A binder at this site had to meet two chemical demands at once: cover hydrophobic side chains spread over helices and loops, and accommodate the arginines, lysines and acidic residues among them. Nonpolar groups gain from burial, whereas charged groups pay for any water they lose. The target was an archaeal putative hydrolase or acyltransferase of the alpha/beta hydrolase superfamily, possibly one domain of a larger protein, and the binder was a 68-residue minibinder. All structures and outcomes here were model predictions, and experiments might show something different.

Target sequence: MLERVFIDVDGVKVSLLKGRGRKVFYIHSSGSDATQWVNQLTAIGGYAIDPPNHGQSDTVEVNSVDEYAYYASESLKKTVGKAVVVGHSLGGAVAQKLYLRNPEICLALVLVGTGARLRVLPEILEGLKKEPEKAVDLMLSMAFASKGEEYEKKRREFLDRVDVLHLDLSLCDRFDLLEDYRNGKLKIGVPTLVIVGEEDKLTPLKYHEFFHKHIPNSELVVIPGASHMVMLEKHVEFNEALEKFLKKVGV

Starting binder sequence: SKFAGIELANFFEFLALMLNGDGNHPDFPVTLEDLKFYFSEEQAENIYELIEEEGYDTESLLEAYLAS

Backbone model:
């Protein structure tokens, strides 16, 4: 049974969904909330954050992925203490910044459908302002392998959250660690699992091969038949890969 | 047109790759195989020619696609 918990971070109310006790901390993608992880929370356990402006957390001005990483790190410390940090897309950027900010609380990283640079086409950002239904439909056609129940749920969520979706994508657009990995200035010193859907065209295999090349203690897993929303589209296969990795790192 | 049959969504997915891979960057170049992930072989070859032989960047590819 999932439990919703609330904590305080500098006067900001932060909501998290909690599964059974496990040292795993999940961070969702742009425009989503902690419920993106219900299949993982149920089968594996841990905590999924609603960052500020998402789910049942307070609304506050956020100007960078680093600021989301601050709220995530403080929330992690106040709940599970230390964890394997699982980040999807935007949440993958947040997980990377969280590691850089507080490596001591990060037992391992799991980077899902994400990248070292997450620039967004100006046409998408502008489309969300000018023709939000069209832009959301375009984005969803790119994020899912097929239109099903999860697709329709996400469509309703995004249309209710266009301003937050636009904010999150704008922050992704400014997130760039590619050169820091390439030149060796950035070093990930914890075990890292990199997971990507075989059909993911938004953050394709090439981005994940980059992580595998530049993170010494890393594994790359490709999930057949999944696209960008791999934890939803192929949750059994995703959970099996994650569980295997958690056991390997002693969590 | 060199863009015949290319769906808008697939084109935008590819343009995002160029932005994040920086196109002609020596350590992360766009290859013909990258294009074949998004497009048919003929479509991929046509776009690859624009990039490699005619020097199209992300902006010029988008402009040419929208004009087609």
């Amino acid at each position: 049974m999932l439990e919703r918990v609330f904590i305080d971070v500098d006067g900001v109310k932060v909501s998290l969904l909690k599964g059974r006790g496990r040292k795993v901390f999940y961070i969702h993608s742009s425009g989503s909330d902690a419920t993106q992880w219900v299949n993982q929370l149920t089968a594996i356990g841990g905590y999924a954050i609603d960052p500020p402006n998402h789910g049942q957390s307070d609304t506050v001005e956020v100007n960078s992925v680093d600021e989301y990483a601050y709220y995530a790190s403080e929330s992690l410390k106040k709940t599970v203490g230390k964890a394997v940090v699982v980040g999807h897309s935007l949440g993958g950027a947040v997980a990377q910044k969280l590691y850089l900010r507080n490596p001591e609380i990060c037992l391992a990283l799991v980077l899902v459908g994400t990248g070292a640079r997450l620039r967004v086409l100006p046409e998408i950002l502008e489309g969300l302002k000018k023709e939000p239904e069209k832009a959301v439909d375009l984005m969803l056609s790119m994020a899912f392998a097929s239109k099903g129940e999860e697709y329709e749920k996400k469509r309703r969520e995004f249309l209710d959250r266009v301003d937050v979706l636009h904010l999150d994508l704008s922050l992704c657009d400014r997130f760039d660690l590619l050169e820091d990995y390439r030149n060796g200035k950035l070093k990930i010193g914890v075990p890292t699992l990199v997971i990507v859907g075989e059909e993911d065209k938004l953050t394709p295999l090439k981005y994940h091969e980059f992580f595998h090349k530049h993170i010494p203690n890393s594994e790359l897993v490709v999930i057949p038949g999944a696209s960008h929303m791999v934890m939803l589209e192929k949750h059994v296969e995703f959970n099996e890969a994650l569980e295997k990795f958690l056991k390997k790192v002693g969590v | 047109s060199k863009f015949a049959g290319i769906e808008l969504a697939n084109f935008f997915e590819f343009l995002a790759l160029m932005l994040n891979g920086d196109g002609n960057h020596p350590d992360f170049p766009v290859t013909l195989e990258d294009l074949k992930f998004y497009f048919s072989e003929e479509q991929a070859e046509n776009i690859y020619e624009l990039i490699e032989e005619e020097g199209y960047d992300t902006e010029s590819l988008l402009e040419a696609y929208l004009a087609s």

Below, residues numbered up to 68 belong to the binder and those above 100 to the target. Each round mutated the best design so far, called the reference, and was judged against it. The starting binder was the first reference.

In round 1, F28L left predicted affinity about the same. In the binder's loop, F28 had rested against target K206 and Y207. Leucine kept K206 and exchanged Y207 for L178 and F210, suggesting that another sizeable hydrophobic side chain could serve here. The mutation was not kept.

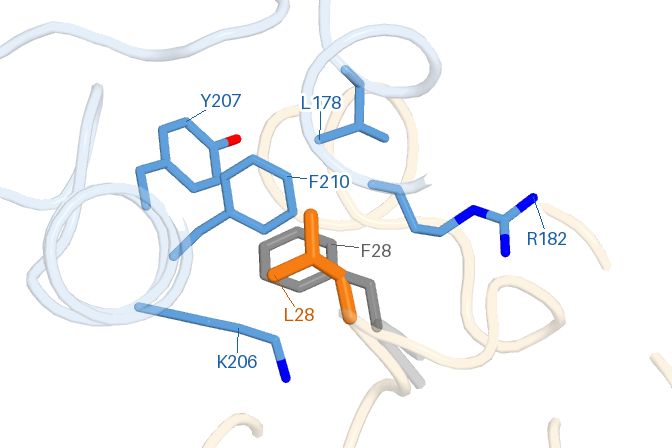
F28L, with the old side chain in gray, the new one in orange, and target L178, K206, Y207 and F210 in blue. The close-ups each come from a single predicted structure, whose polar contacts are dashed; a bond that most other predictions lack is treated as absent in the text.

Round 2 tried H25D in the same loop, and the predicted effect was neutral. Histidine had hydrogen-bonded to target E179 and R182, while aspartate only grazed R182. Those bonds apparently added little, as often happens where water competes for polar groups. The reference stayed.

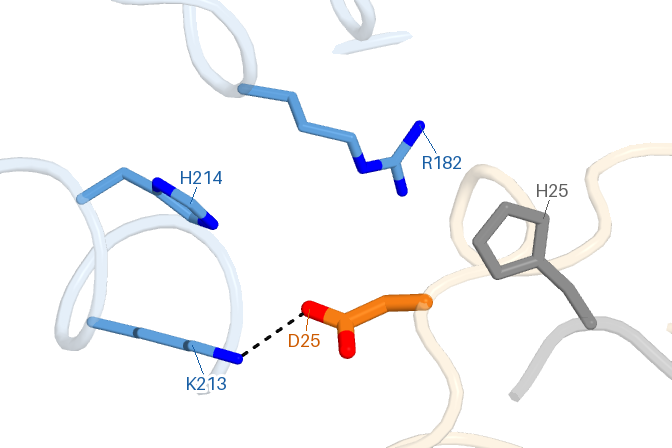
H25D with target R182, K213 and H214, the old binder overlaid on the new pose.

L17N, in round 3, gave a poorer predicted binder. On helix 1, L17 had lain against target K206 and Y207, but the variant could not be placed with confidence. A small polar amide was probably a poor partner for the tyrosine ring and the lysine's hydrocarbon stem. Leucine was retained.

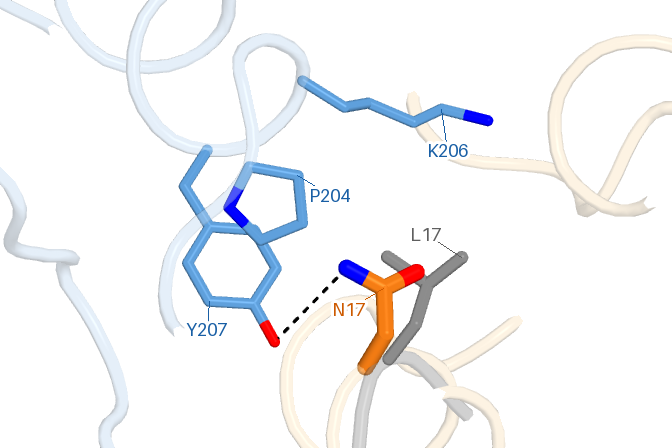
L17N beside target P204, K206 and Y207.

With N20V in round 4, predicted affinity decreased. N20, on helix 1, had nestled among target R117, L118, R119 and Y207, hydrogen-bonding to the R119 backbone and to Y207. Valine's side chain can form neither bond, a plausible reason for the decline. The variant had no reliable pose and was set aside.

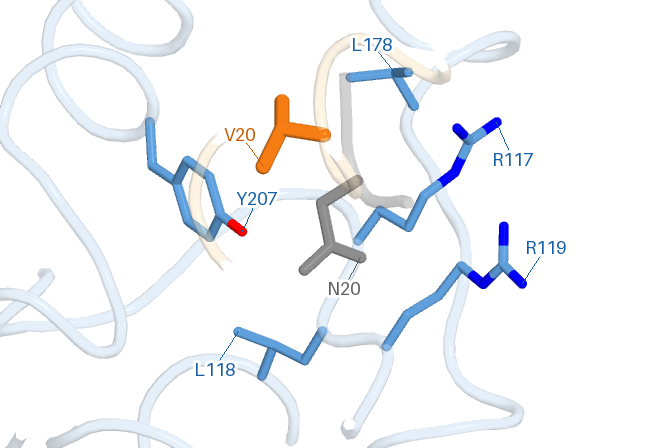
N20V among target R117, L118, R119 and Y207.

Round 5 introduced Y38Q, which made the design less likely to bind, by the model. Y38, on helix 2, had only brushed target K201 and P204, and the variant's placement was uncertain. Such light contacts did not explain the loss, though the ring may have supported the binder's own fold. Tyrosine stayed.

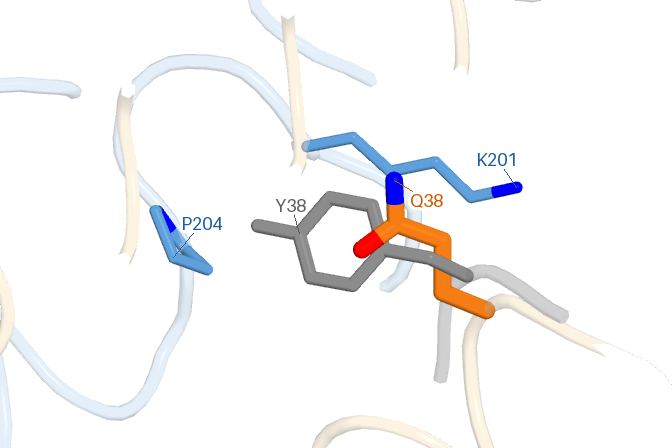
Y38Q near target K201 and P204, the variant overlaid on the earlier pose.

Round 6 paired A9K with F37L, and the predicted effect was negative. A9, on helix 1, had lightly touched target L138, S141 and M142, while F37, on helix 2, had lain along E199, D200 and K201. No dependable pose emerged. Lysine may have crowded a largely nonpolar patch, or leucine may have covered less of the target loop, but the two effects could not be separated. Neither mutation was kept.

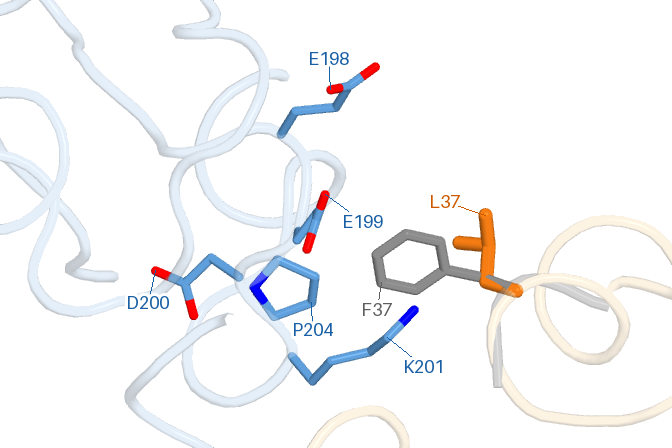
F37L beside target E199, D200, K201 and P204.

After E13I in round 7, the design was about as likely to bind, by the model. On helix 1, E13 had contacted target M142 and K201, whereas isoleucine reached only M142. The negative charge therefore seemed dispensable, even beside a lysine. The reference was unchanged.

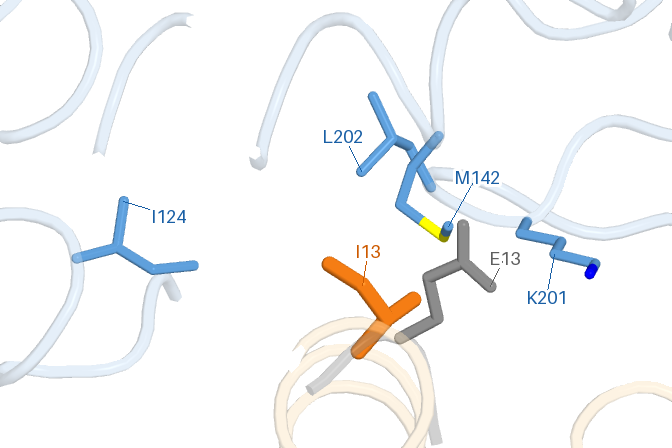
E13I with target I124, M142, K201 and L202.

Round 8 combined N20H and F28L into a poorer predicted binder, which was dropped. Its interface could not be modelled confidently. Because F28L alone had been neutral, suspicion fell on N20H. Histidine can hydrogen-bond, but its larger ring probably could not match asparagine's fit between the target's R119 backbone and Y207.

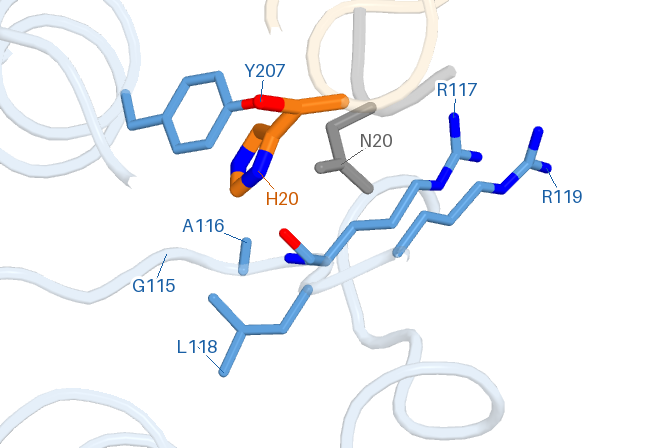
N20H among target R117, L118, R119 and Y207.

In round 9, F37K decreased predicted affinity sharply. Phenylalanine had covered target E199, D200 and K201, and the lysine variant found no convincing pose. Nearby acidic residues might seem to invite a positive charge, but the result suggested that this loop served mainly as a surface for a broad ring to lie on. F37 remained.

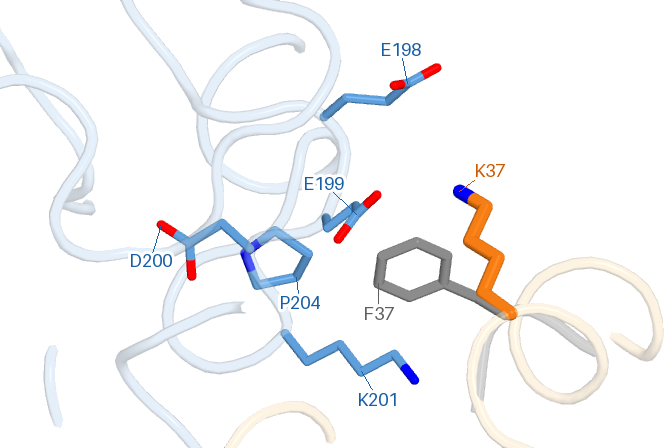
F37K near target E198, E199, D200 and K201, the variant overlaid on the earlier pose.

Round 10 tried A16T and produced a far better predicted binder. On helix 1, A16 had made a backbone hydrogen bond to target Y207. Threonine instead lightly touched R119, L121, L202 and Y207. Elsewhere, binder F12 gained packing against I124, and N20 gained a backbone hydrogen bond to R117. Threonine's own contacts seemed too slight for so large an effect, so its extra bulk may have seated the helix more favorably. This variant became the reference.

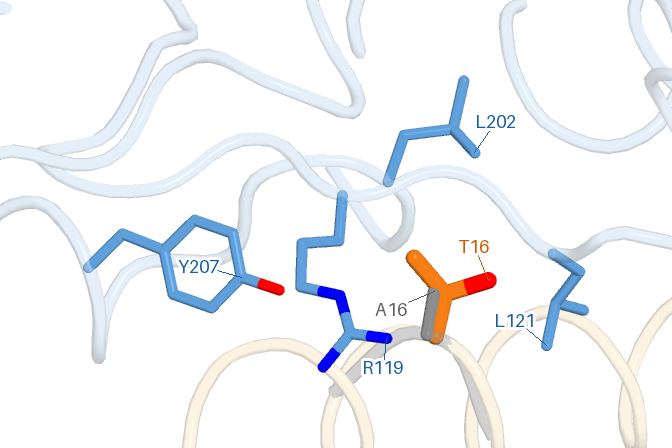
A16T among target R119, L121, L202 and Y207.

D22E, in round 11, had essentially no predicted effect. The loop aspartate had lacked a steady partner, and the longer glutamate just reached target R117. The variant also lost the hydrogen bond from H25 to R182, the salt bridge from D27 to K213 and the packing of F28 on Y207, hinting that these were not decisive. It was not carried forward.

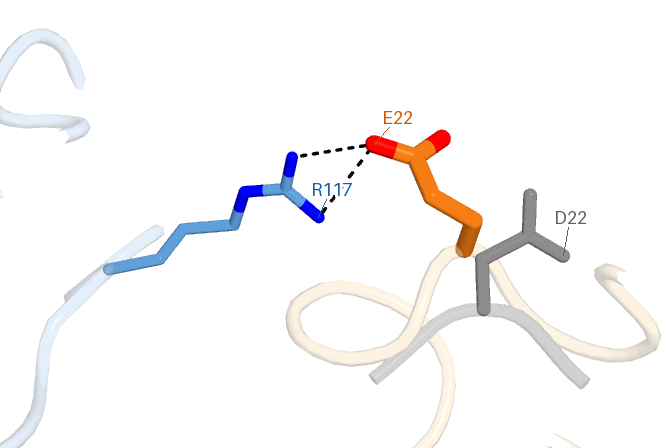
D22E beside target R117.

Round 12 brought H25E and P26E together, and predicted affinity increased. Loop position 25 gave up its packing and hydrogen bond with target R182, while position 26 still only skimmed that arginine. Binder N24 now lay against L178 and hydrogen-bonded to R182, D22 gained a backbone hydrogen bond to R117, and D34 lost its packing on K206. Removing proline may have let the loop resettle, and added negative charge may have suited the basic surroundings. Neither mutation could be credited alone, and both entered the reference.

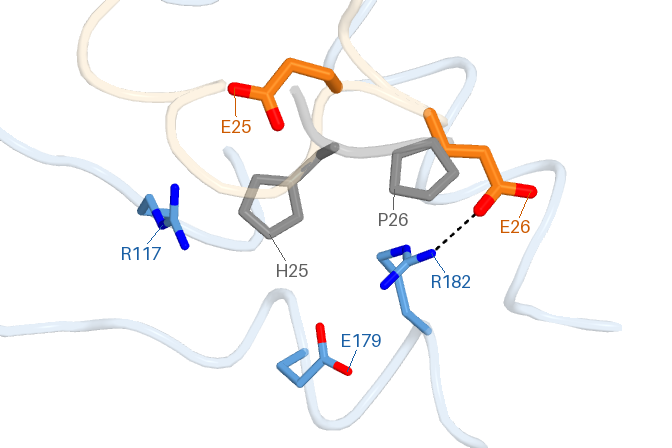
H25E and P26E with target R117, E179 and R182.

For E25D in round 13, the predicted effect was negative. Glutamate had made no lasting target contact, whereas aspartate packed against R182 and formed a salt bridge with it. Binder L19 also gained contact with V120, but the D22 and N24 contacts from the previous round disappeared. The shorter acid may have engaged R182 at the expense of the loop's overall fit, so that a new salt bridge brought no net benefit. E25 stayed.

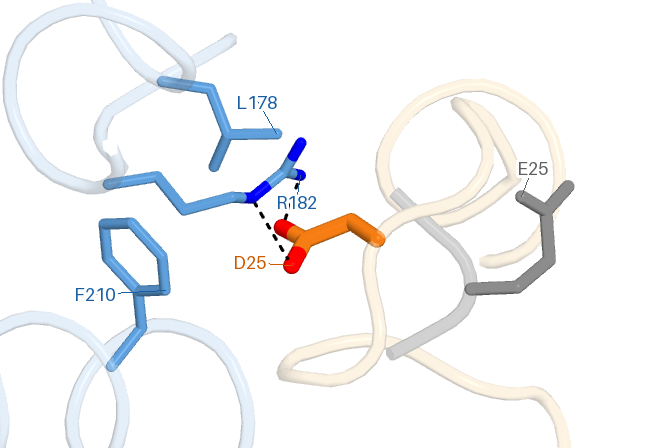
E25D near target L178, R182 and F210.

Round 14 combined F12I and Y38I, leaving the design far less likely to bind, by the model. On helix 1, F12 had spanned target L121, E123, I124 and L138, while isoleucine met only L121 and M142. In the reference, Y38 had packed against K201 and hydrogen-bonded to its backbone, but I38 had no steady partner. Binder E13, L17 and N20 also lost contacts, although T16 gained a backbone hydrogen bond to Y207. Isoleucine probably lacked the reach of the rings, though each mutation's share was unknown. Both were discarded.

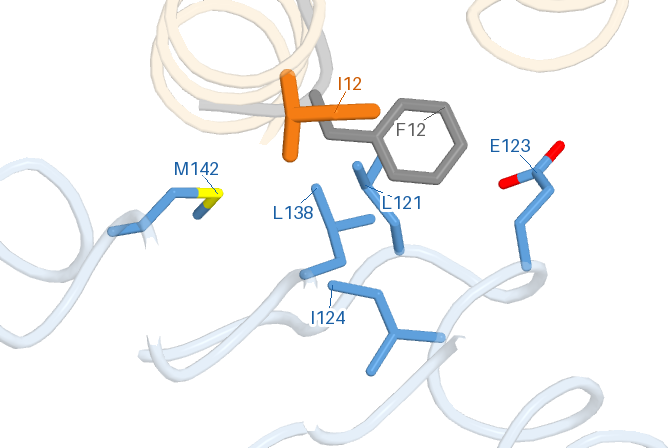
F12I among target L121, E123, I124, L138 and M142.

F28D and Y38A, in round 15, gave a far poorer predicted binder. F28 had sat among target L178, K206, Y207 and F210, and Y38 against K201, but neither replacement held a steady contact. The binder shifted, losing helix 1 contacts with L121 and I124 while picking up others, including A9 against S141. Putting a charge at a hydrophobic patch and removing the tyrosine ring could each have contributed. The reference stood.

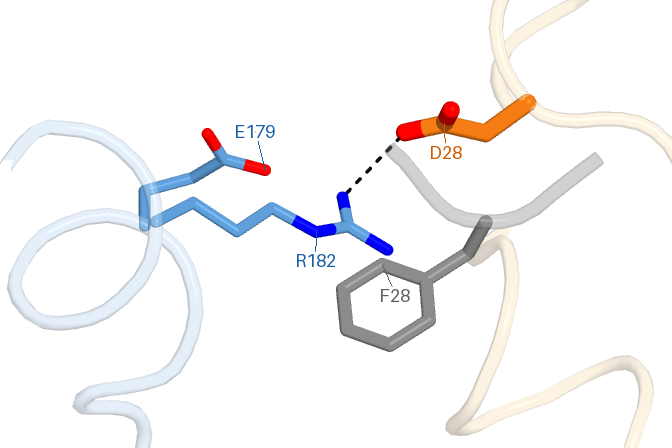
F28D with target E179 and R182, the old binder overlaid on the new pose.

Round 16 introduced L17Y, and the predicted effect was positive. In the reference, leucine had packed only against target Y207, while tyrosine reached both K206 and Y207. Binder E26 gained a salt bridge to K213, and P29 settled against K206. Together with L17N, this suggested that position 17 benefited from a large packing surface. The D22 and N24 contacts were lost again, so their loss alone was unlikely to explain round 13. L17Y was kept.

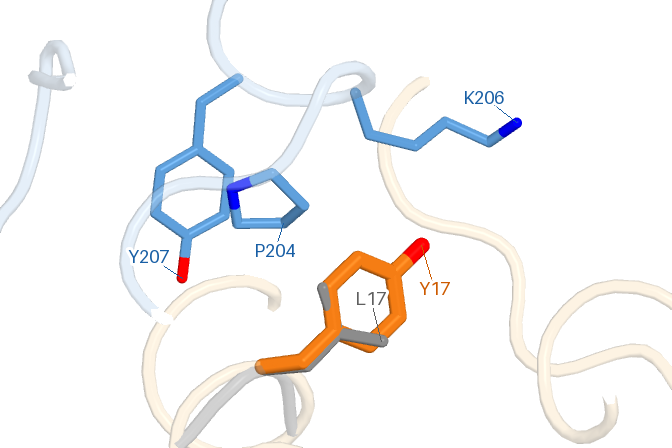
L17Y beside target P204, K206 and Y207.

The best design overall carried A16T, L17Y, H25E and P26E. It was a far better predicted binder than the start, with a confidently modelled interface.

Final binder sequence: SKFAGIELANFFEFLTYMLNGDGNEEDFPVTLEDLKFYFSEEQAENIYELIEEEGYDTESLLEAYLAS

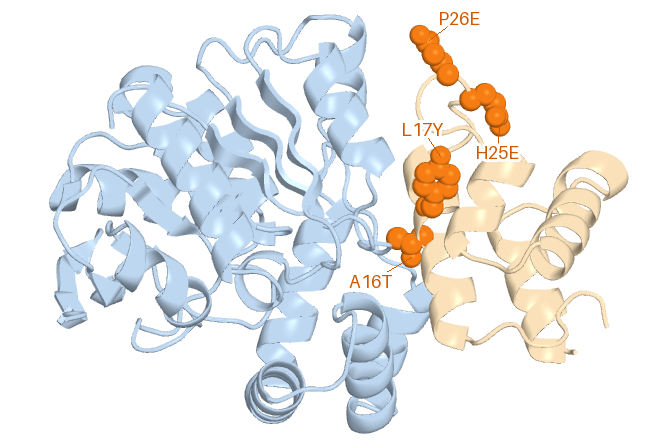
The final complex, with the target in pale blue, the binder in pale orange, and side chains that differ from the start as orange spheres.

Against this target, the predictions favored a helix 1 that laid hydrophobic side chains (L8, F12, L15 and L19) across target L121, I124 and L138. On the same helix they favored threonine at 16, tyrosine at 17 against K206 and Y207, and asparagine at 20 to hydrogen-bond with the R119 backbone and Y207. In the binder's loop, they accepted phenylalanine or leucine at 28 and preferred the glutamate pair at 25 and 26, with E26 and D27 pairing with the basic patch formed by target R182 and K213. On helix 2, D34 paired with K206, and the aromatic rings of F37 and Y38 were favored against the target loop around K201.

The predictions disfavored a small polar residue at 17, valine or histidine at 20, lysine at 37, glutamine at 38, and aspartate at 25 once E26 was present. Lysine at 9, isoleucine at 12, aspartate at 28 and leucine at 37 were suspect too, though tested only in pairs. Positions 13 and 22 tolerated the changes tried. Overall, the model favored preserving broad packing surfaces and the asparagine's hydrogen bonds over adding a charge simply because an opposite one lay nearby.